Editing a minibinder against a DUF1905 domain-containing protein

Our target is a DUF1905 domain-containing protein: MEFVFSGRVIEWRGPAPYYFVRVPDEESADIREVAAMATYGWGVIPVEARVGEVEFATSLFPRDGGYLLPLKAAVRKPSGLTAGDDVTVEMTVRLHGPRSG

Our starting binder is: FLSEEELESLKKDFAYMLEKGASLEEFLEYLEKRYPNLPEKYINGYVYVFAQVVAGKKNEGLSLKEAISFAKDWFADDGDKEAVRFLEEVEKYL

A model of the two together, with the target as the first chain:
Amino acid sequence: MEFVFSGRVIEWRGPAPYYFVRVPDEESADIREVAAMATYGWGVIPVEARVGEVEFATSLFPRDGGYLLPLKAAVRKPSGLTAGDDVTVEMTVRLHGPRSG
Amino acid sequence: FLSEEELESLKKDFAYMLEKGASLEEFLEYLEKRYPNLPEKYINGYVYVFAQVVAGKKNEGLSLKEAISFAKDWFADDGDKEAVRFLEEVEKYL
Repeated sequence: MEFVFSGRVIEWRGPAPYYFVRVPDEESADIREVAAMATYGWGVIPVEARVGEVEFATSLFPRDGGYLLPLKAAVRKPSGLTAGDDVTVEMTVRLHGPRSG
Repeated sequence: FLSEEELESLKKDFAYMLEKGASLEEFLEYLEKRYPNLPEKYINGYVYVFAQVVAGKKNEGLSLKEAISFAKDWFADDGDKEAVRFLEEVEKYL
């Protein structure tokens, strides 16, 4: 299941700063529906994504009825991303099923 | 924002919630009730650290102790020494 979306980089602060882009509401609803069918439950959802030239694997973080995509420094630095910047994401949710090899 | 006593309780509660298999939503709600004066972005940061441990358990099939090591590596790769230290202290309660 593949998605292309755009969003704004947000910053949170726990023990250190963390950066995310929110998956838009329509895409989040599609992901939630698929996660329920694939028995992922509430948990984090494994994805592969691409930002600019950088391909990476991570897990979506569920929050406020939607999902956040974490952006580590290795993803942000090549594109010079910081909080408040807009970013376009290509993302694939990995499904467990009979077709996985 | 947390006293020394509250911070130590947070580490114990973090370990306990991981051991019982709490959801991210359950952990979030717990923190909001227990620490009503903790700023939202700090709560969110601790839930994010919790989520990285859960990812190791759920997505990689790791034991809890392996999942904590997986999360420590995740944060170390991002240069986050504070999350690594926090998780090291949580391990003491497992």

No experiment stands behind these structures or binding outcomes; all are computed predictions.

We begin with the binder edits A55H+D78Q+D80M, and predicted binding worsens sharply. In the parent, our best design so far, D78 hydrogen-bonds to the backbone of target A73, D80 bonds to target Y18, and A55 grazes target V44 and S59. Histidine may crowd that spot, but the variant has no reliable pose, so we cannot assign blame. We keep the parent.

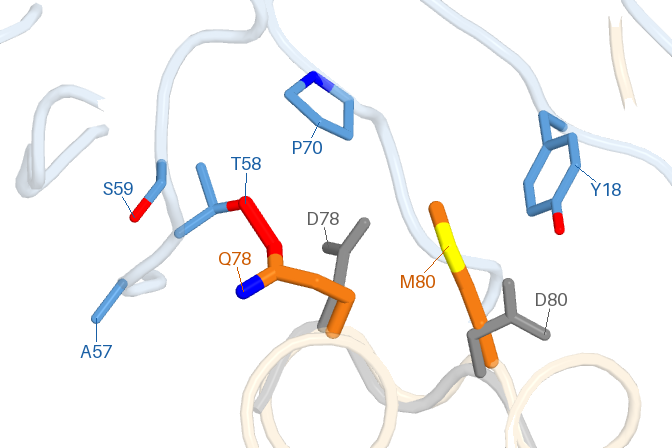
D78Q and D80M near target Y18, T58 and P70, with the old binder overlaid on the new pose, old side chains gray, new ones orange and target residues blue. Each close-up shows one of several predicted models, with close polar atoms joined by dashes; the text goes by what most predictions agree on, which may be fewer bonds.

Next we set L24W+N44I+A51V against the parent, and its predicted binding is inferior. Binder L24 and A51 both rest on target F61, while N44 hydrogen-bonds to target R63. Isoleucine cannot make that side-chain bond, and the other edits add bulk. Either could matter, but the new pose is uncertain. We discard all three.

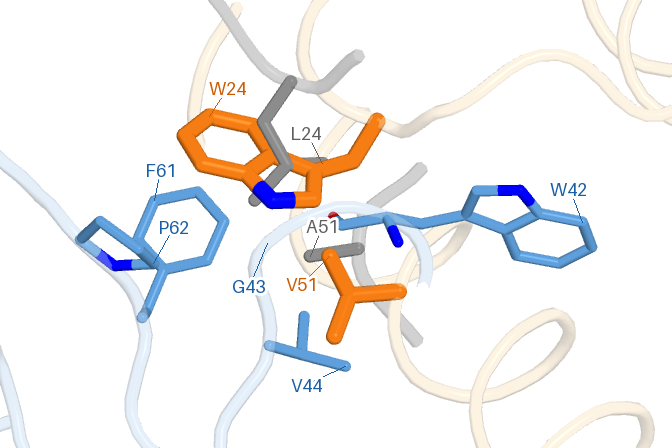
L24W and A51V beside target W42, F61 and P62.

Under G45M, predicted affinity goes up. Glycine, in the binder's third helix, only brushes target G14 and Y18; methionine lies against P15 and Y18, plausibly covering their rings with its flexible, nonpolar chain. The pose shifts too: binder Y42 gains target P15 and binder W74 gains target P70, while binder L28 and E40 let go of target R63. This becomes the parent.

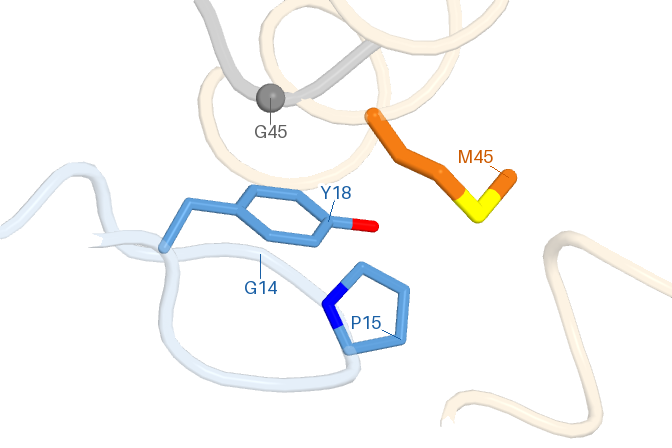
G45M beside target G14, P15 and Y18.

If we apply E40Y+A51I+V54Y, binding is expected to go down. Binder Y40 gains a hydrogen bond to target R63, and I51 reaches target W42, V44 and F61. But Y54 loses valine's contact with target V44, and binder W74 loses its backbone hydrogen bond to target K72. Perhaps the added bulk unseats the helix. The parent stays.

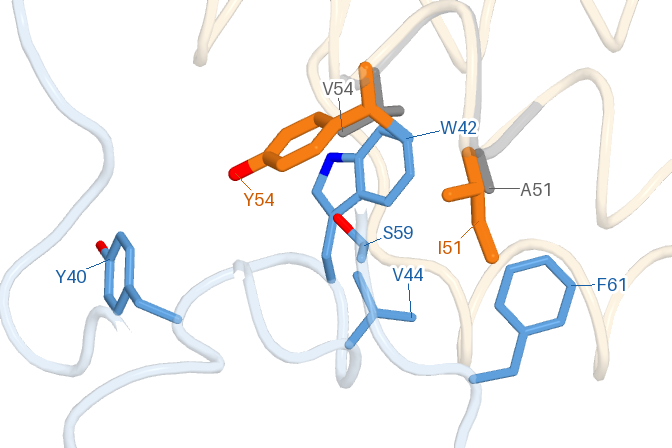
V54Y and A51I near target W42, V44 and F61, with the old binder overlaid on the new pose.

For E32R+K41S+K58R, the prediction is stronger binding. Binder S41 loosens its contact with target G14, R58 moves off target W42, and R32 puts a positive charge near target R63, none of which obviously helps. However, binder E40 recovers its salt bridge to R63 and W74 meets target T58, so the benefit may be indirect. We carry all three forward.

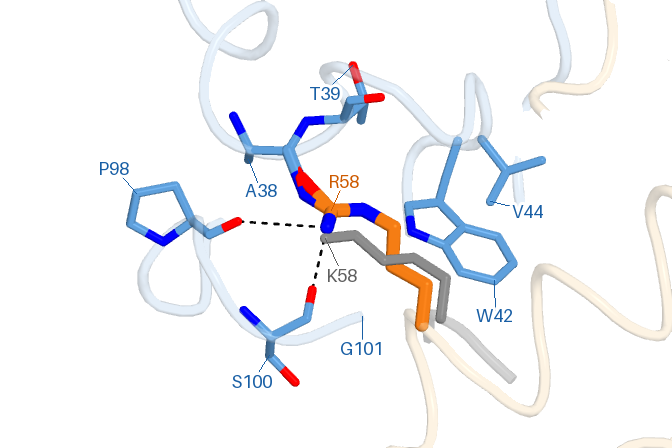
K58R with target T39, W42 and P98.

Following L24V+D77E+D80A, the binder is predicted to bind more strongly. The smaller V24 keeps target P62 but gives up F61, and neighboring binder E25 now reaches P62. E77 preserves the salt bridge to target K72. A80 still leans on target Y18 without aspartate's hydrogen bond, which suggests that bond is dispensable. The trio joins the parent, with no single edit earning the credit.

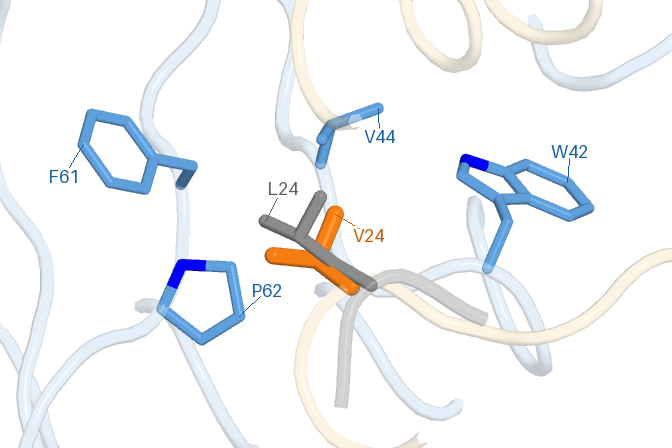
L24V with target W42, F61 and P62.

Now consider E25R: predicted binding worsens. Glutamate in the binder's second helix sits against target P62, whereas arginine finds no lasting partner, and binder S23 loses target W42. The charge reversal or the longer chain seems to loosen this corner, so we retain E25.

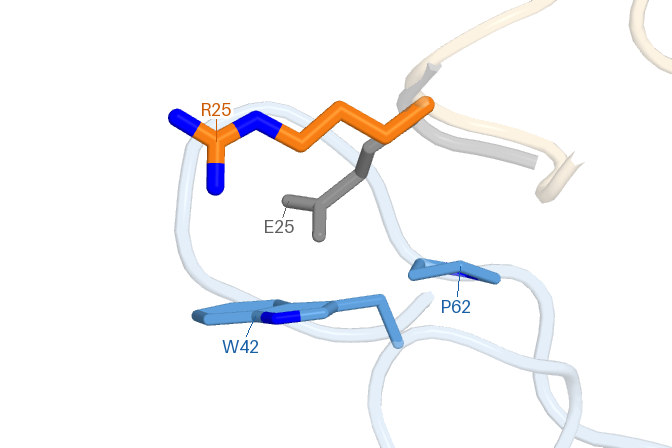
E25R near target W42 and P62.

Compared with the parent, S69D is about the same in predicted binding. Neither serine nor aspartate at this position in the binder's fourth helix holds a contact with the target, so the new charge probably has little to act on. We leave it behind.

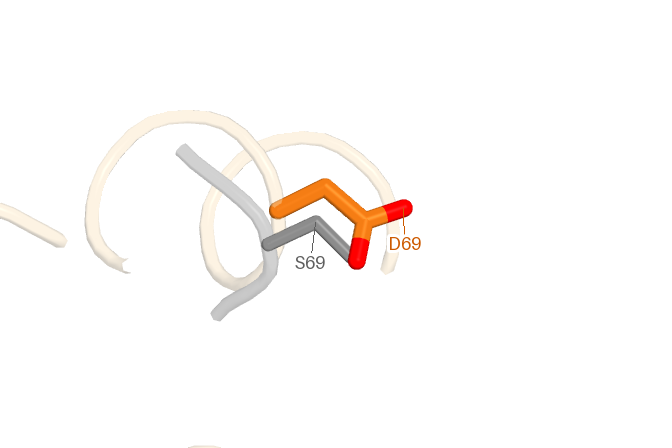
S69D, with no target residue close enough to draw.

With E25W+N59M+W74Y, modelled affinity falls steeply. W25 and M59 both touch more of the target than their predecessors. Yet methionine gives up asparagine's hydrogen bond to target S59, and Y74 keeps target K72 while losing T58 and P70, which the larger tryptophan reached. Binder V24, V54 and A80 also lose contacts. New nonpolar contact apparently cannot replace the original fit, and we drop the set.

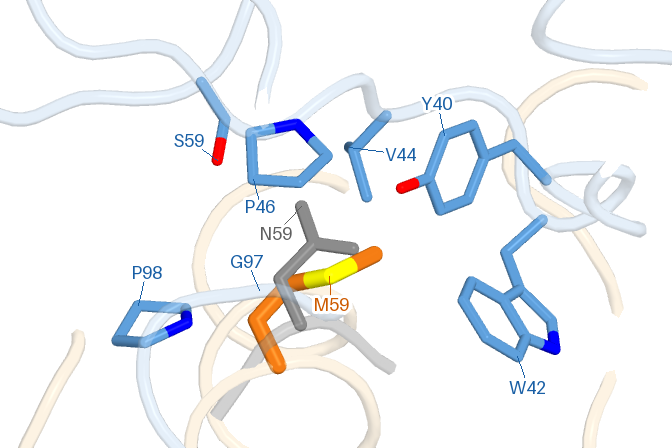
N59M among target W42, P46, S59 and P98.

Make the edits K12R+S23G+L94V, and predicted binding rises. Binder positions 12 and 94 have no stable target contact before or after, and G23 touches target W42 less than serine did. Glycine might let its loop settle more comfortably, but the contacts do not explain the gain. We adopt all three.

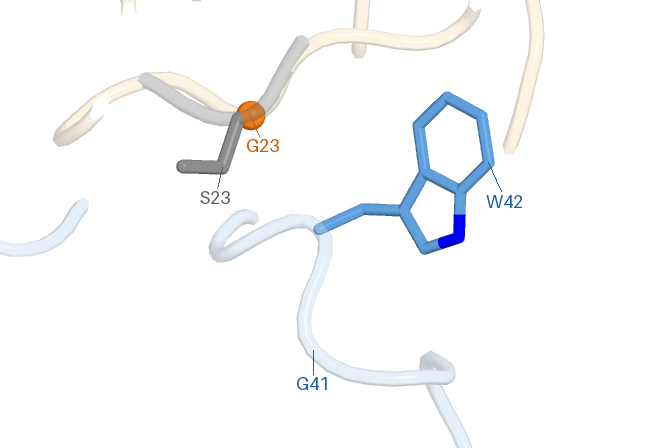
S23G beside target G41 and W42.

The next step, Y48L+N59D+A80D, comes back with lower predicted affinity. Binder Y48 spans target Y18, F20, F61 and P70; leucine reaches only Y18 and F20. D59 keeps the hydrogen bond to target S59, and D80 restores one to Y18. Poorer coverage of the aromatic patch is a plausible cause, although two negative charges arrive with it. The parent stands.

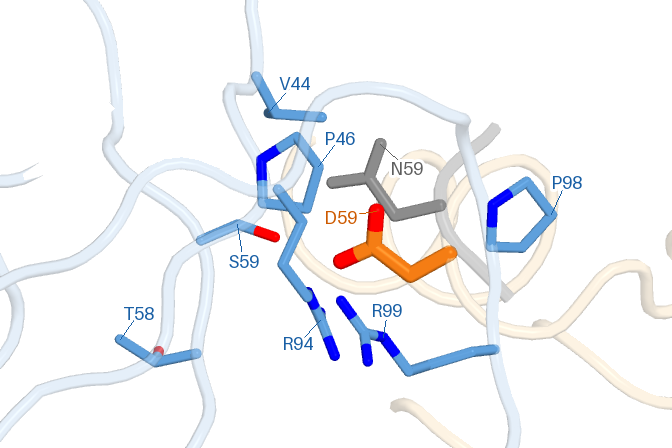
N59D near target P46, S59 and P98.

After F1M+M45A+E60Y, the binder is predicted to bind far more weakly. Position 1 has no steady partner either way, and Y60 merely skims target T58 and S59. Alanine at 45 is too short to cover target P15 and Y18 as methionine does. That makes it the likeliest cause, in keeping with G45M, though this step does not isolate it. We keep none of these.

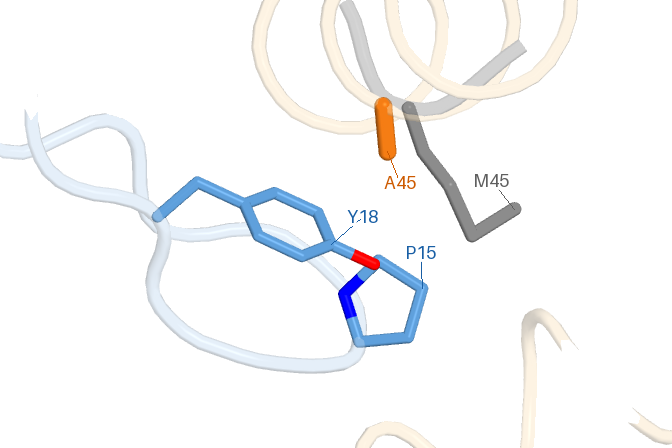
M45A beside target P15 and Y18.

We turn to N37Q+E60K+S69N, where predicted binding roughly holds. None of these binder positions engages the target steadily, with either its old or its new side chain, which fits the flat result. The parent is unchanged.

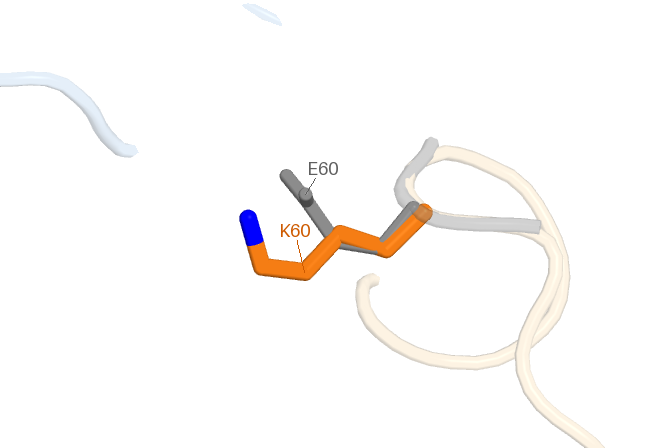
E60K, with no target residue within drawing range.

Set against the parent, Y48F+E60D+W74K is far inferior in predicted binding. It cannot be placed reliably, so we reason from the parent. Phenylalanine keeps the ring at 48, and position 60 has no steady contact to lose. Lysine, however, replaces a broad ring lying on target P70 and K72 with a charge that K72 could repel. That is our main suspect, and we reject the set.

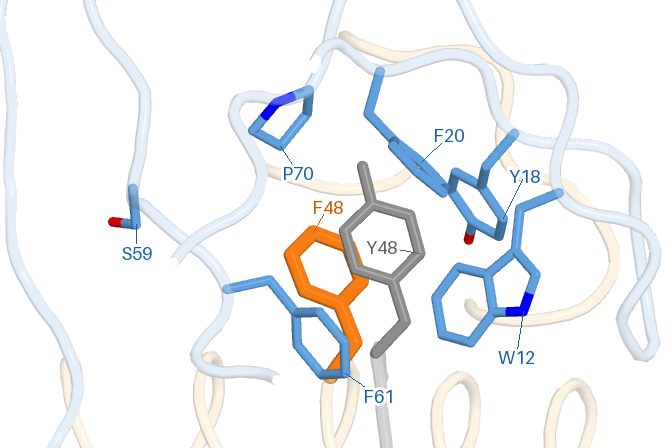
Y48F among target Y18, F20, F61 and P70.

Under R58F, computed affinity goes down. In the current parent, R58 lies against target W42, and phenylalanine does too, so the contacts leave the loss unexplained. A positive side chain may suit the tryptophan ring and the surrounding water better. Arginine stays.

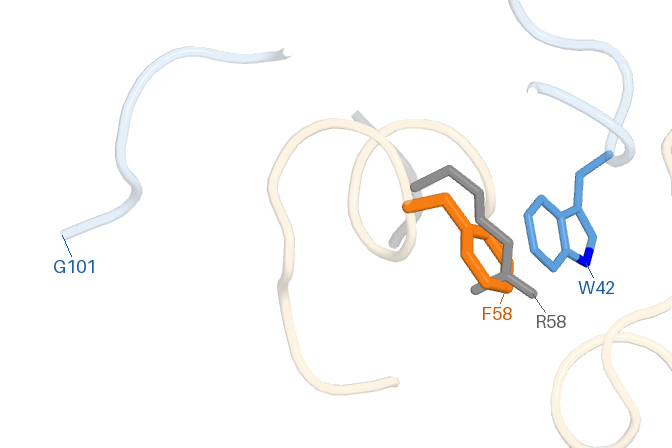
R58F with target W42 and G101.

If we introduce S41E+M45K+V54A, we see predicted binding decline. E41 remains marginal, and A54 still meets target V44. But K45 only grazes target P15 and Y18, and binder Y42 loses P15 as well. Lysine is long like methionine, so this patch seems to want nonpolar character as well as reach. We stay with the parent.

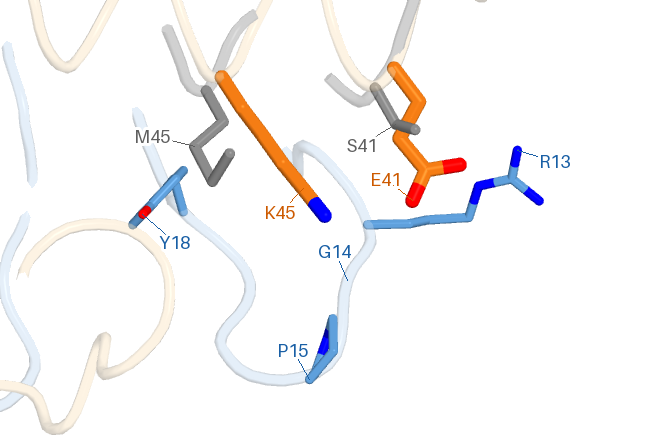
M45K and S41E near target R13, G14, P15 and Y18.

For N44S+N59D+D78E, the forecast is much weaker binding. S44, D59 and E78 keep their hydrogen bonds to target R63, S59 and A73 respectively, and E78 even adds a salt bridge to target R76. However, D59 slips off target P46, and binder W74 loses its backbone bond to target K72. Those losses may outweigh the new charge pair, and we pass on these edits.

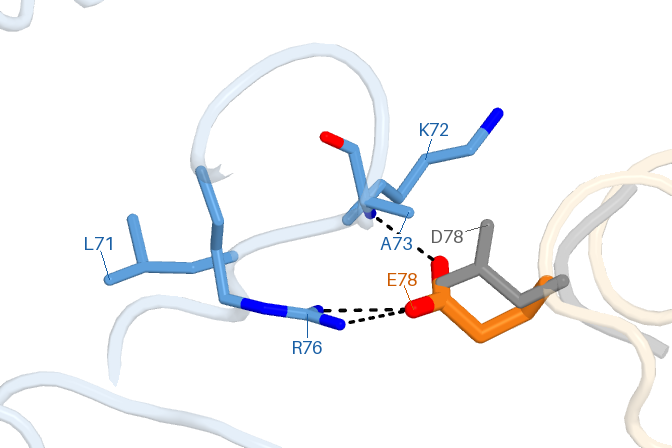
D78E beside target K72, A73 and R76.

Following F1S+N37Q+E60K, the binder is expected to bind more strongly. S1 and Q37 have no steady target partner, and K60 only brushes target P98, so the contacts offer little explanation. N37Q and E60K changed little when combined with S69N, which hints at F1S without isolating it. All three go forward.

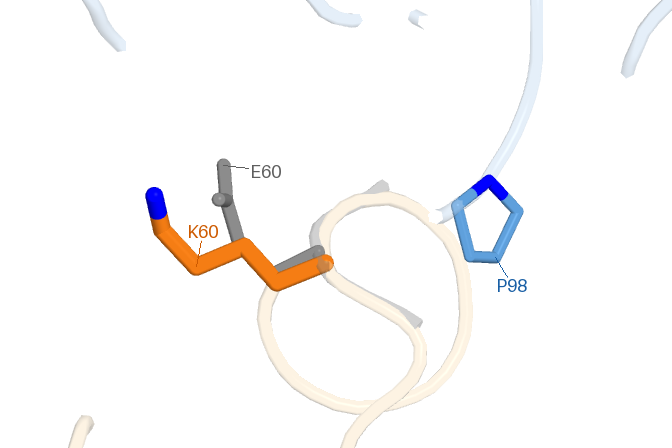
E60K near target P98.

Now take V54P: predicted binding worsens drastically. Binder V54 nestles against target W42 and V44, while the variant has no dependable pose. Proline lacks the backbone hydrogen a helix needs, so it probably distorts the third helix, which carries much of the interface. We keep valine.

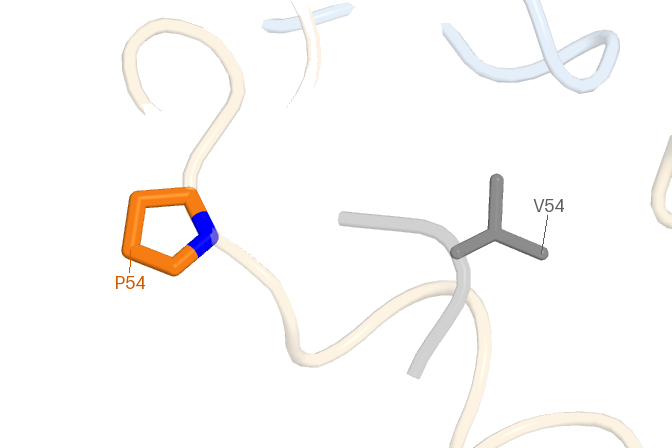
V54P with the old binder overlaid on the new pose and no target residue close enough to draw.

The best design therefore carries F1S+K12R+S23G+L24V+E32R+N37Q+K41S+G45M+K58R+E60K+D77E+D80A+L94V. Its interface is confidently modelled, and its predicted binding is far better than at the start.

Here is its sequence: SLSEEELESLKRDFAYMLEKGAGVEEFLEYLRKRYPQLPESYINMYVYVFAQVVAGKRNKGLSLKEAISFAKDWFAEDGAKEAVRFLEEVEKYV

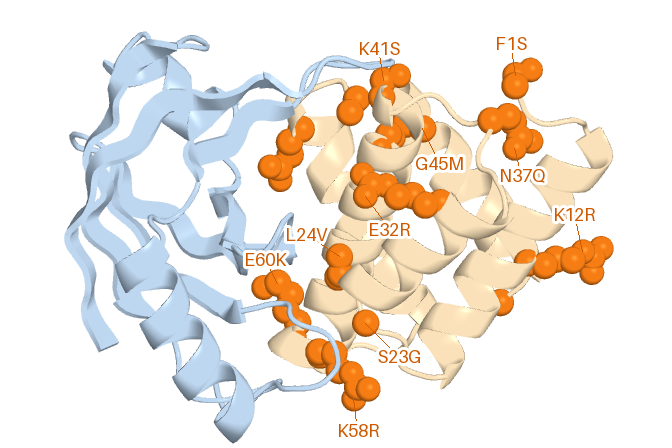
The final complex, with the target pale blue, the binder pale orange and side chains that differ from the start as orange spheres.

So what does this target want? The predictions favor an unbroken third helix laid across its aromatic and proline residues. The clearest gain comes from a long, nonpolar methionine at binder position 45, covering target P15 and Y18. Combined edits suggest keeping binder Y48 over target Y18, F20, F61 and P70, and binder W74 against target P70 and K72. Compact binder residues V24, A51 and V54 appear to suit the surface around target W42, F61 and P62.

Around that core, the predictions prefer binder E25 to arginine and R58 to phenylalanine. The favored design also pairs binder E40 and N44 with target R63, binder N59 with target S59, and binder E77 and D78 with target K72 and A73. The predictions argue against proline at 54 and, less directly, against a short or charged residue at 45, smaller residues at 48 and 74, and extra bulk at 51, 54 or 55. They also warn against adding contacts at the expense of existing ones, such as the backbone bond from binder W74 to target K72.